User: What surface does this 66-residue minibinder cover on the bacterial RNA-binding protein KhpA?

Target: MKEFVEYIVKNLVDHPDKVVISEIGGTHTLIIELSVEKSDIGKIIGKKGKTINAIRTLLMSVASRNGIRVNLEILEEANQEEEASQPAT

Starting binder: SAEKALARYLAENHRDLYPIYLKMEKILAESDDGPEANASLRRLIRIVARLLRRIARYVRRYRRNN

In silico complex, binder last:
């Protein structure tokens, strides 16, 4: 899962060398934490959160094949306002 | 390579990506906002399209070898 997110994110940002992804997981739940350069956060979120929502949808679709619930979180939410389409942080 | 390994992994799940790809294309096509306003979504769509092409190429090569 981490590799899938990494591939997508590195192709969206201007600073792929600053992309850091951590998987935090139990048996049935996986949390993917994403850190990117501050100037790239808007590229991940997109207008009205359309881009981050699309990424979450892709990730959940792939993870559901393995019976795993996945949650994607941007670690730098304190440096930028919380994404509007992510109600649970 | 990382892309080859990812394409192989996604080949087992590729059907789920294609409906999502179509939804994203529709959202973009229906947007009245300028192209700049949807730049990151457009880029994501191109990334997914590239992955889908690699998956299809992998599936064709795999089937030929079997």
């Amino acid at each position: 899962m981490k590799e899938f997110v990494e591939y997508i994110v590195k192709n969206l940002v201007d600073h792929p060398d600053k992309v850091v992804i951590s998987e935090i997981g139990g048996t049935h739940t996986l949390i993917i934490e994403l850190s990117v350069e501050k100037s790239d956060i808007g590229k991940i979120i997109g207008k009205k959160g359309k881009t981050i929502n699309a990424i979450r949808t892709l990730l959940m679709s792939v993870a559901s094949r393995n019976g795993i619930r996945v949650n994607l979180e941007i670690l730098e939410e304190a440096n930028q306002e919380e994404e509007a389409s992510q109600p649970a942080t | 390579s990382a892309e080859k390994a990812l394409a192989r992994y996604l080949a087992e799940n590729h059907r789920d990506l294609y409906p999502i790809y179509l939804k994203m294309e529709k959202i973009l096509a229906e947007s009245d906002d300028g192209p700049e306003a949807n730049a990151s979504l457009r880029r994501l769509i191109r990334i997914v399209a590239r992955l889908l092409r690699r998956i299809a190429r992998y599936v064709r090569r795999y089937r030929r070898n079997n």

Model: Its two helices cover a hydrophobic patch that includes target Phe4, Tyr7, Leu12, Ala54 and Leu58, bordered by basic Lys47, Lys50 and Arg65. All structures and outcomes here come from computed models of the complex, not from measurements. Each variant is compared with the reference, the best design so far.

User: What does L10I/R43S do to the binder?

Model: Binder Leu10 touches target Phe4, while Arg43 meets target Leu12 and hydrogen-bonds to the Asn11 backbone. The variant ranks worse. It has no reliable pose, though serine is probably too short for that bond.

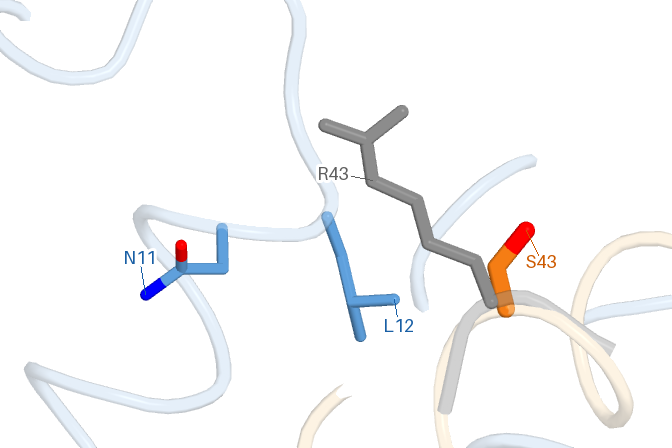
R43S near target Asn11 and Leu12, with the old side chain gray, the new one orange and target residues blue. Dashes in these pictures mark polar contacts in a single prediction; the description keeps to bonds found in a majority of the models.

User: And D16L/I27L?

Model: Binder Asp16 rests on target Ser61, and Ile27 on target Lys50. The ranking hardly moves, so the reference stays. Leu16 meets target Arg65 while Leu27 has no lasting contact, perhaps an even trade.

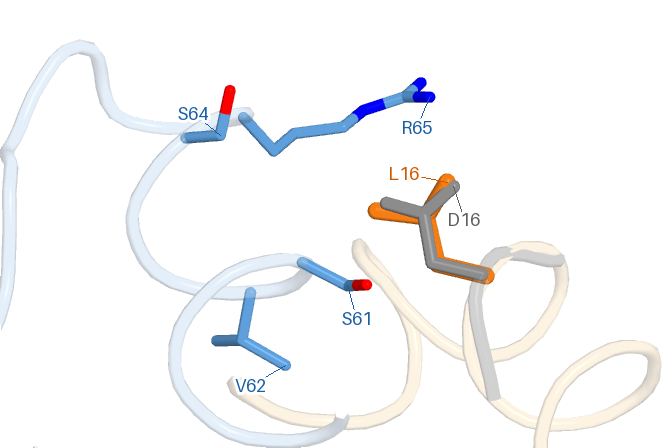
D16L beside target Ser61 and Arg65.

User: What about D16Q/D33Y?

Model: Besides Asp16 at target Ser61, this replaces the binder loop's Asp33, which forms a salt bridge with target Lys47. The predicted effect is strongly negative. No dependable pose emerges; losing the charge pair may contribute.

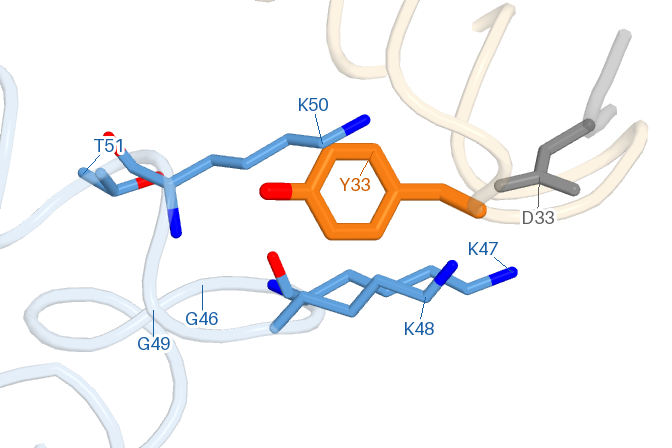
D33Y, overlaid on the reference pose, near target Lys47 and Lys50.

User: How does L6F/D16K fare?

Model: Binder Leu6 lies against target Phe4 and Tyr7, and Asp16 against target Ser61. This ranks far worse. Its placement is uncertain, but phenylalanine might crowd those rings, and lysine might repel target Arg65.

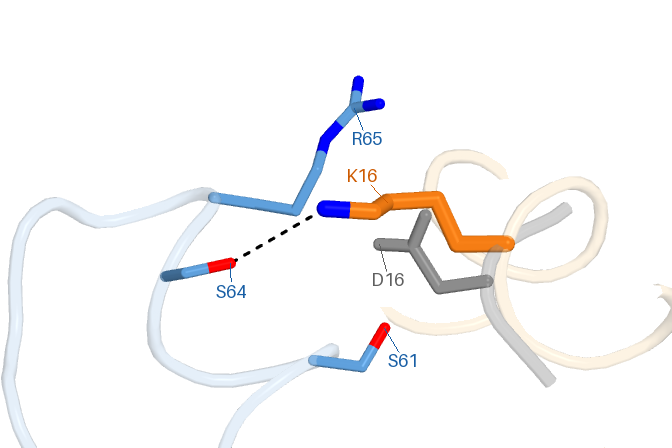
D16K near target Ser61, Ser64 and Arg65.

User: And E3V/R50I?

Model: Binder Glu3 and Arg50 hydrogen-bond to target Tyr7 and Asn11, respectively. The pair ranks worse. The model gives no trustworthy pose, possibly because neither hydrophobic replacement can supply those bonds.

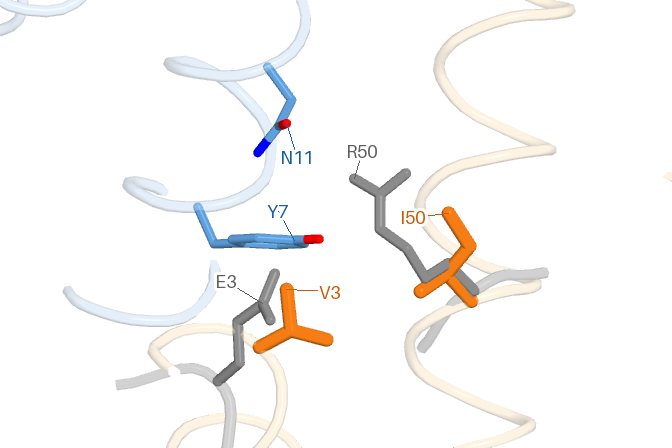
E3V/R50I beside target Tyr7 and Asn11.

User: What happens with L17M/L41D?

Model: Binder Leu17 touches target Phe4; Leu41 leans on target Lys50 and bonds through its backbone to target Thr51. The result ranks far worse. No pose is convincing, though aspartate plausibly pays a penalty for shedding water where leucine sits.

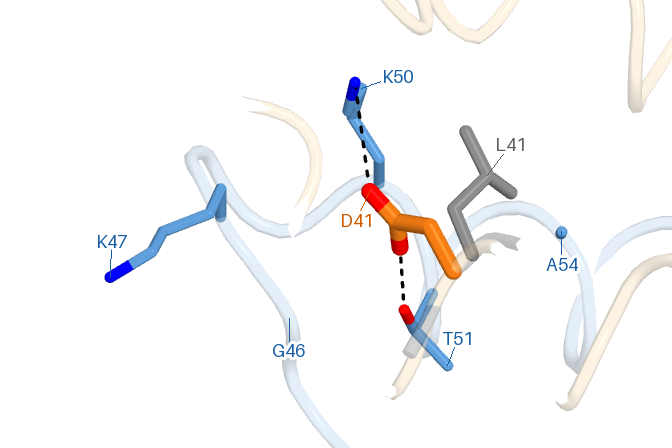
L41D near target Lys50, Thr51 and Ala54.

User: And D16Q/L41F?

Model: Again, binder Asp16 meets target Ser61, and Leu41 meets target Lys50 and Thr51. This ranks better and becomes the reference. Gln16 hydrogen-bonds to target Ser61 and touches Arg65, Phe41 keeps leucine's contacts, and binder Asn38 gains a bond to target Lys50. The ring may suit lysine's hydrocarbon stem, but either change could be responsible.

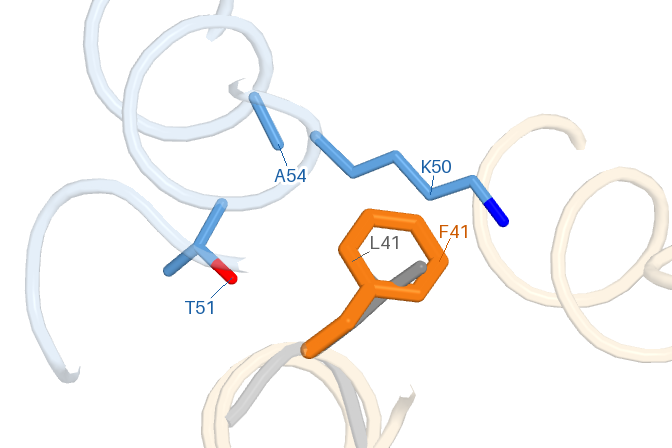
L41F beside target Lys50, Thr51 and Ala54.

User: What does E3W/I47F do?

Model: Binder Glu3 bonds to target Tyr7, and Ile47 nestles among target Tyr7, Ile8, Asn11 and Leu12. The predicted effect is negative. Trp3 touches Tyr7 without the hydrogen bond, and Phe47 loses Leu12, suggesting that these rings fit less well.

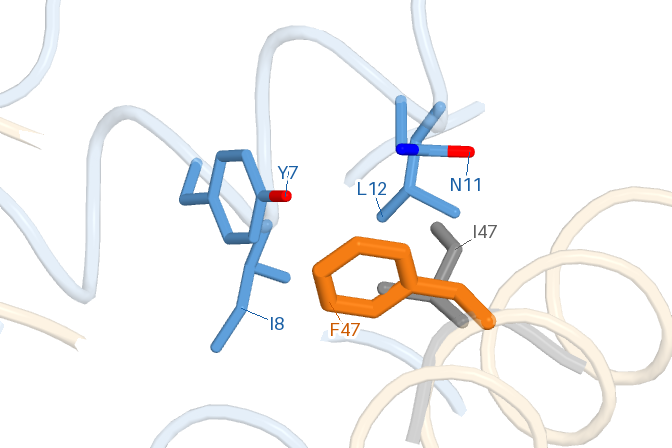
I47F among target Tyr7, Ile8, Asn11 and Leu12.

User: How about E12G/N13L?

Model: Binder Glu12 grazes target Arg65, while Asn13 contacts target Val62 and Arg65. The variant ranks better, and both changes carry forward. Gly12's backbone bonds to Arg65, and Leu13 rests on Val62. Binder Gln16 gains bonds to target Ser61, Ser64 and Arg65, although binder Leu6 and Leu10 lose their aromatic partners. Leucine's hydrophobic match with valine may help the helix settle differently.

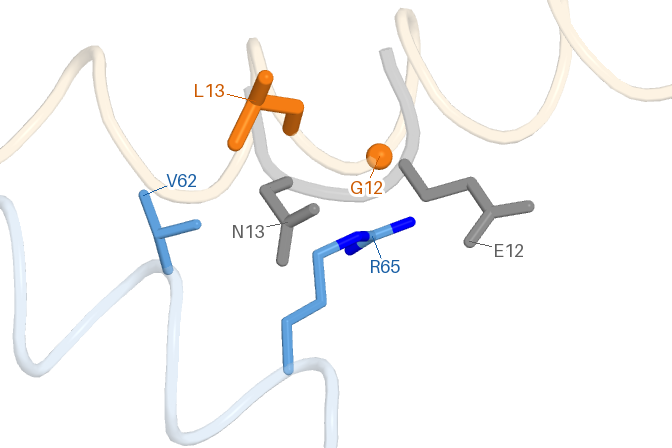
E12G/N13L beside target Val62 and Arg65.

User: And L13M/I20V?

Model: Binder Leu13 covers target Val62, and Ile20 covers target Thr57 and Leu58. The predicted effect is about neutral, leaving the reference unchanged. Both replacements keep those partners, which may explain the tolerance, though binder Gln16's hydrogen bonding is reduced.

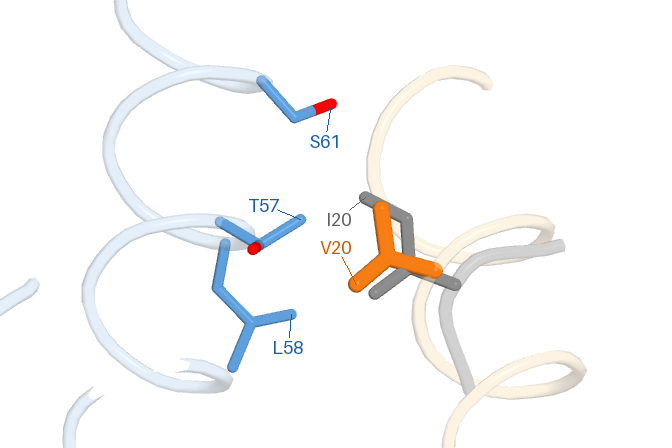
I20V near target Thr57, Leu58 and Ser61.

User: What about L17K/I27Q?

Model: Binder Leu17 brushes target Phe4, Leu58, Ser61 and Val62, while Ile27 touches target Lys50. This ranks far worse. With no reliable pose, one can only suspect that lysine's charge suits that mostly hydrophobic neighborhood poorly.

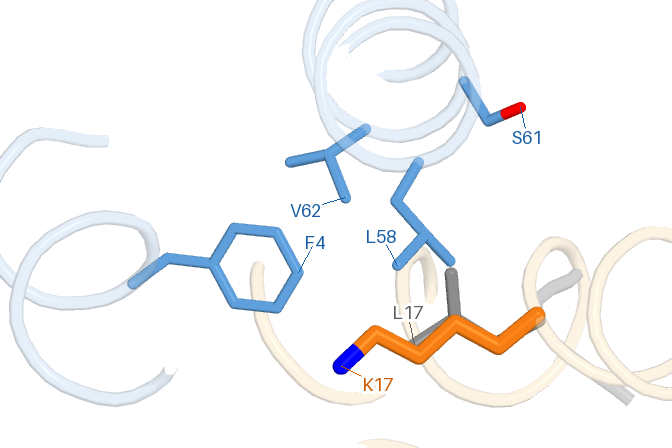
L17K among target Phe4, Leu58, Ser61 and Val62.

User: And Y9Q/F41E?

Model: Binder Tyr9 lies against target Arg65; Phe41 contacts target Lys50, Thr51 and Ala54. A large negative effect is predicted. The pose is unresolved, but partly burying glutamate could be costly.

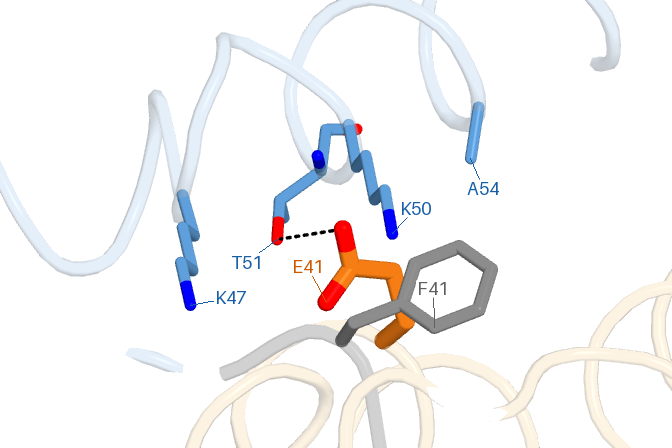
F41E near target Lys47, Lys50, Thr51 and Ala54.

User: How does Q16V/I27D compare?

Model: Binder Gln16 bonds to target Ser61, Ser64 and Arg65, and Ile27 meets target Lys50. It ranks about level, so the reference stands. Val16 touches Arg65, Asp27 has no stable partner, and binder Ser31 and Asp33 lose their polar links to Lys50. The contacts don't explain why this costs so little.

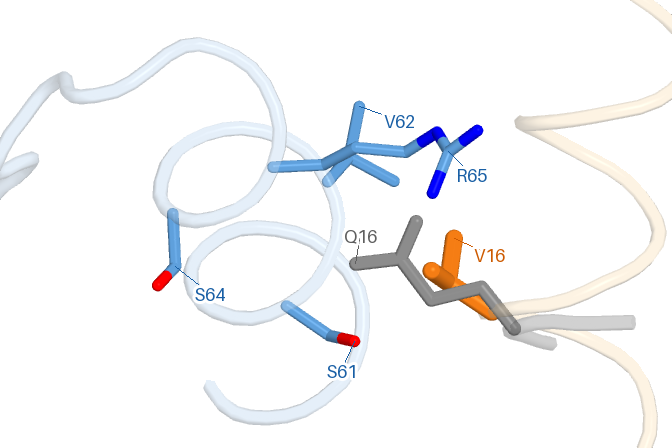
Q16V beside target Ser61, Ser64 and Arg65.

User: And Q16D/A37E?

Model: Binder Gln16 holds those same bonds, and Ala37 touches target Lys47. The predicted effect is positive, making this the reference. Asp16 forms a salt bridge with target Arg65, although binder Arg15 now brings a like charge nearby. Glu37 lies against Lys47, which binder Asp33 releases. Added negative charge probably complements the basic border, though neither change is isolated.

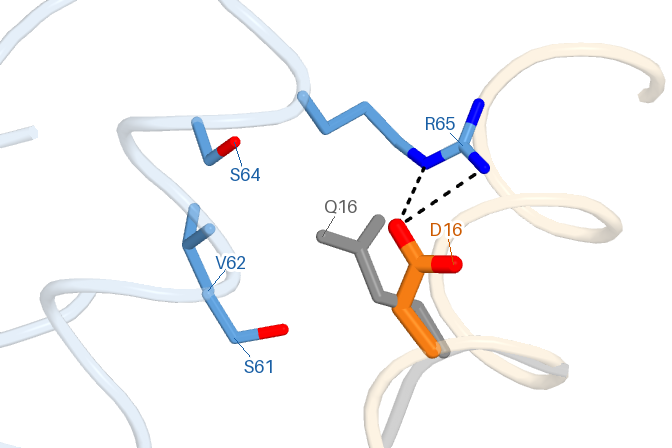
Q16D beside target Ser61, Ser64 and Arg65.

User: What does Y9M/R43M do?

Model: Binder Tyr9 touches target Arg65 and bonds to Asn66; binder Arg43 touches target Leu12 and bonds to the Asn11 backbone. This ranks worse. Met9 only skims Arg65, Met43 keeps just Leu12, and binder Leu44 loses target Ile8 and Leu12. The missing hydrogen bonds are a likely cause.

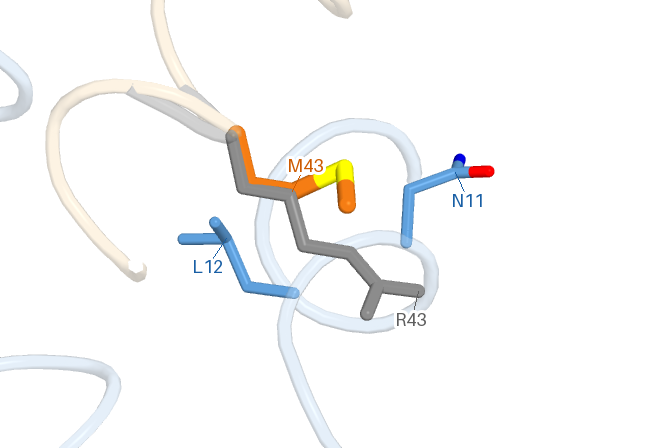
R43M near target Asn11 and Leu12.

User: And F41E/L51V?

Model: Binder Phe41 meets target Lys50 and Thr51, and Leu51 meets target Tyr7. The variant ranks far worse. Those contacts persist, but binder Ser31 and Asn38 lose their bonds to Lys50, and Leu44 loses target Ile8. Glutamate may disturb the arrangement around that lysine, though the smaller valine could also matter.

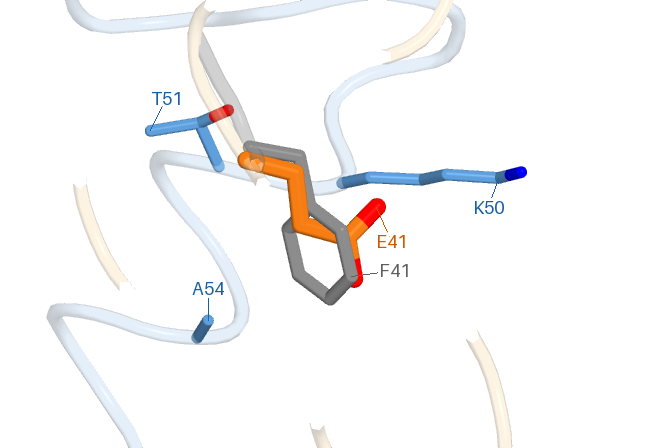
F41E beside target Lys50, Thr51 and Ala54.

User: Which design ranks best overall?

Model: The one carrying E12G/N13L/A37E/L41F, with position 16 back at aspartate. It ranks far better than the start, and its interface is confidently predicted.

Sequence: SAEKALARYLAGLHRDLYPIYLKMEKILAESDDGPEENASFRRLIRIVARLLRRIARYVRRYRRNN

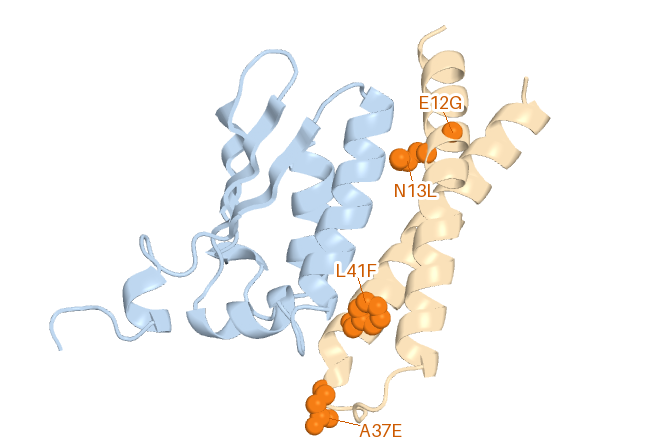
The final complex, with the target pale blue, the binder pale orange and side chains differing from the start as orange spheres.

User: What does this target want from a binder?

Model: The predictions favor a hydrophobic center: binder Leu13, Leu17, Ile20 and Met24 along target Val62, Leu58 and Ala54, binder Leu44 and Ile47 around target Leu12, and binder Phe41 against target Lys50. Around it, they favor hydrogen bonds from binder Tyr9, Asn38, Ser40, Arg43 and the Gly12 backbone, plus acidic residues at binder positions 16 and 37 facing target Arg65 and Lys47. Binder positions 16 and 27 tolerate several side chains.

Because the changes come in pairs, individual blame is tentative. Still, the predictions argue against an acid at binder position 41, lysine at 16 or 17, an aromatic ring at 33 or 47, and removing Arg43.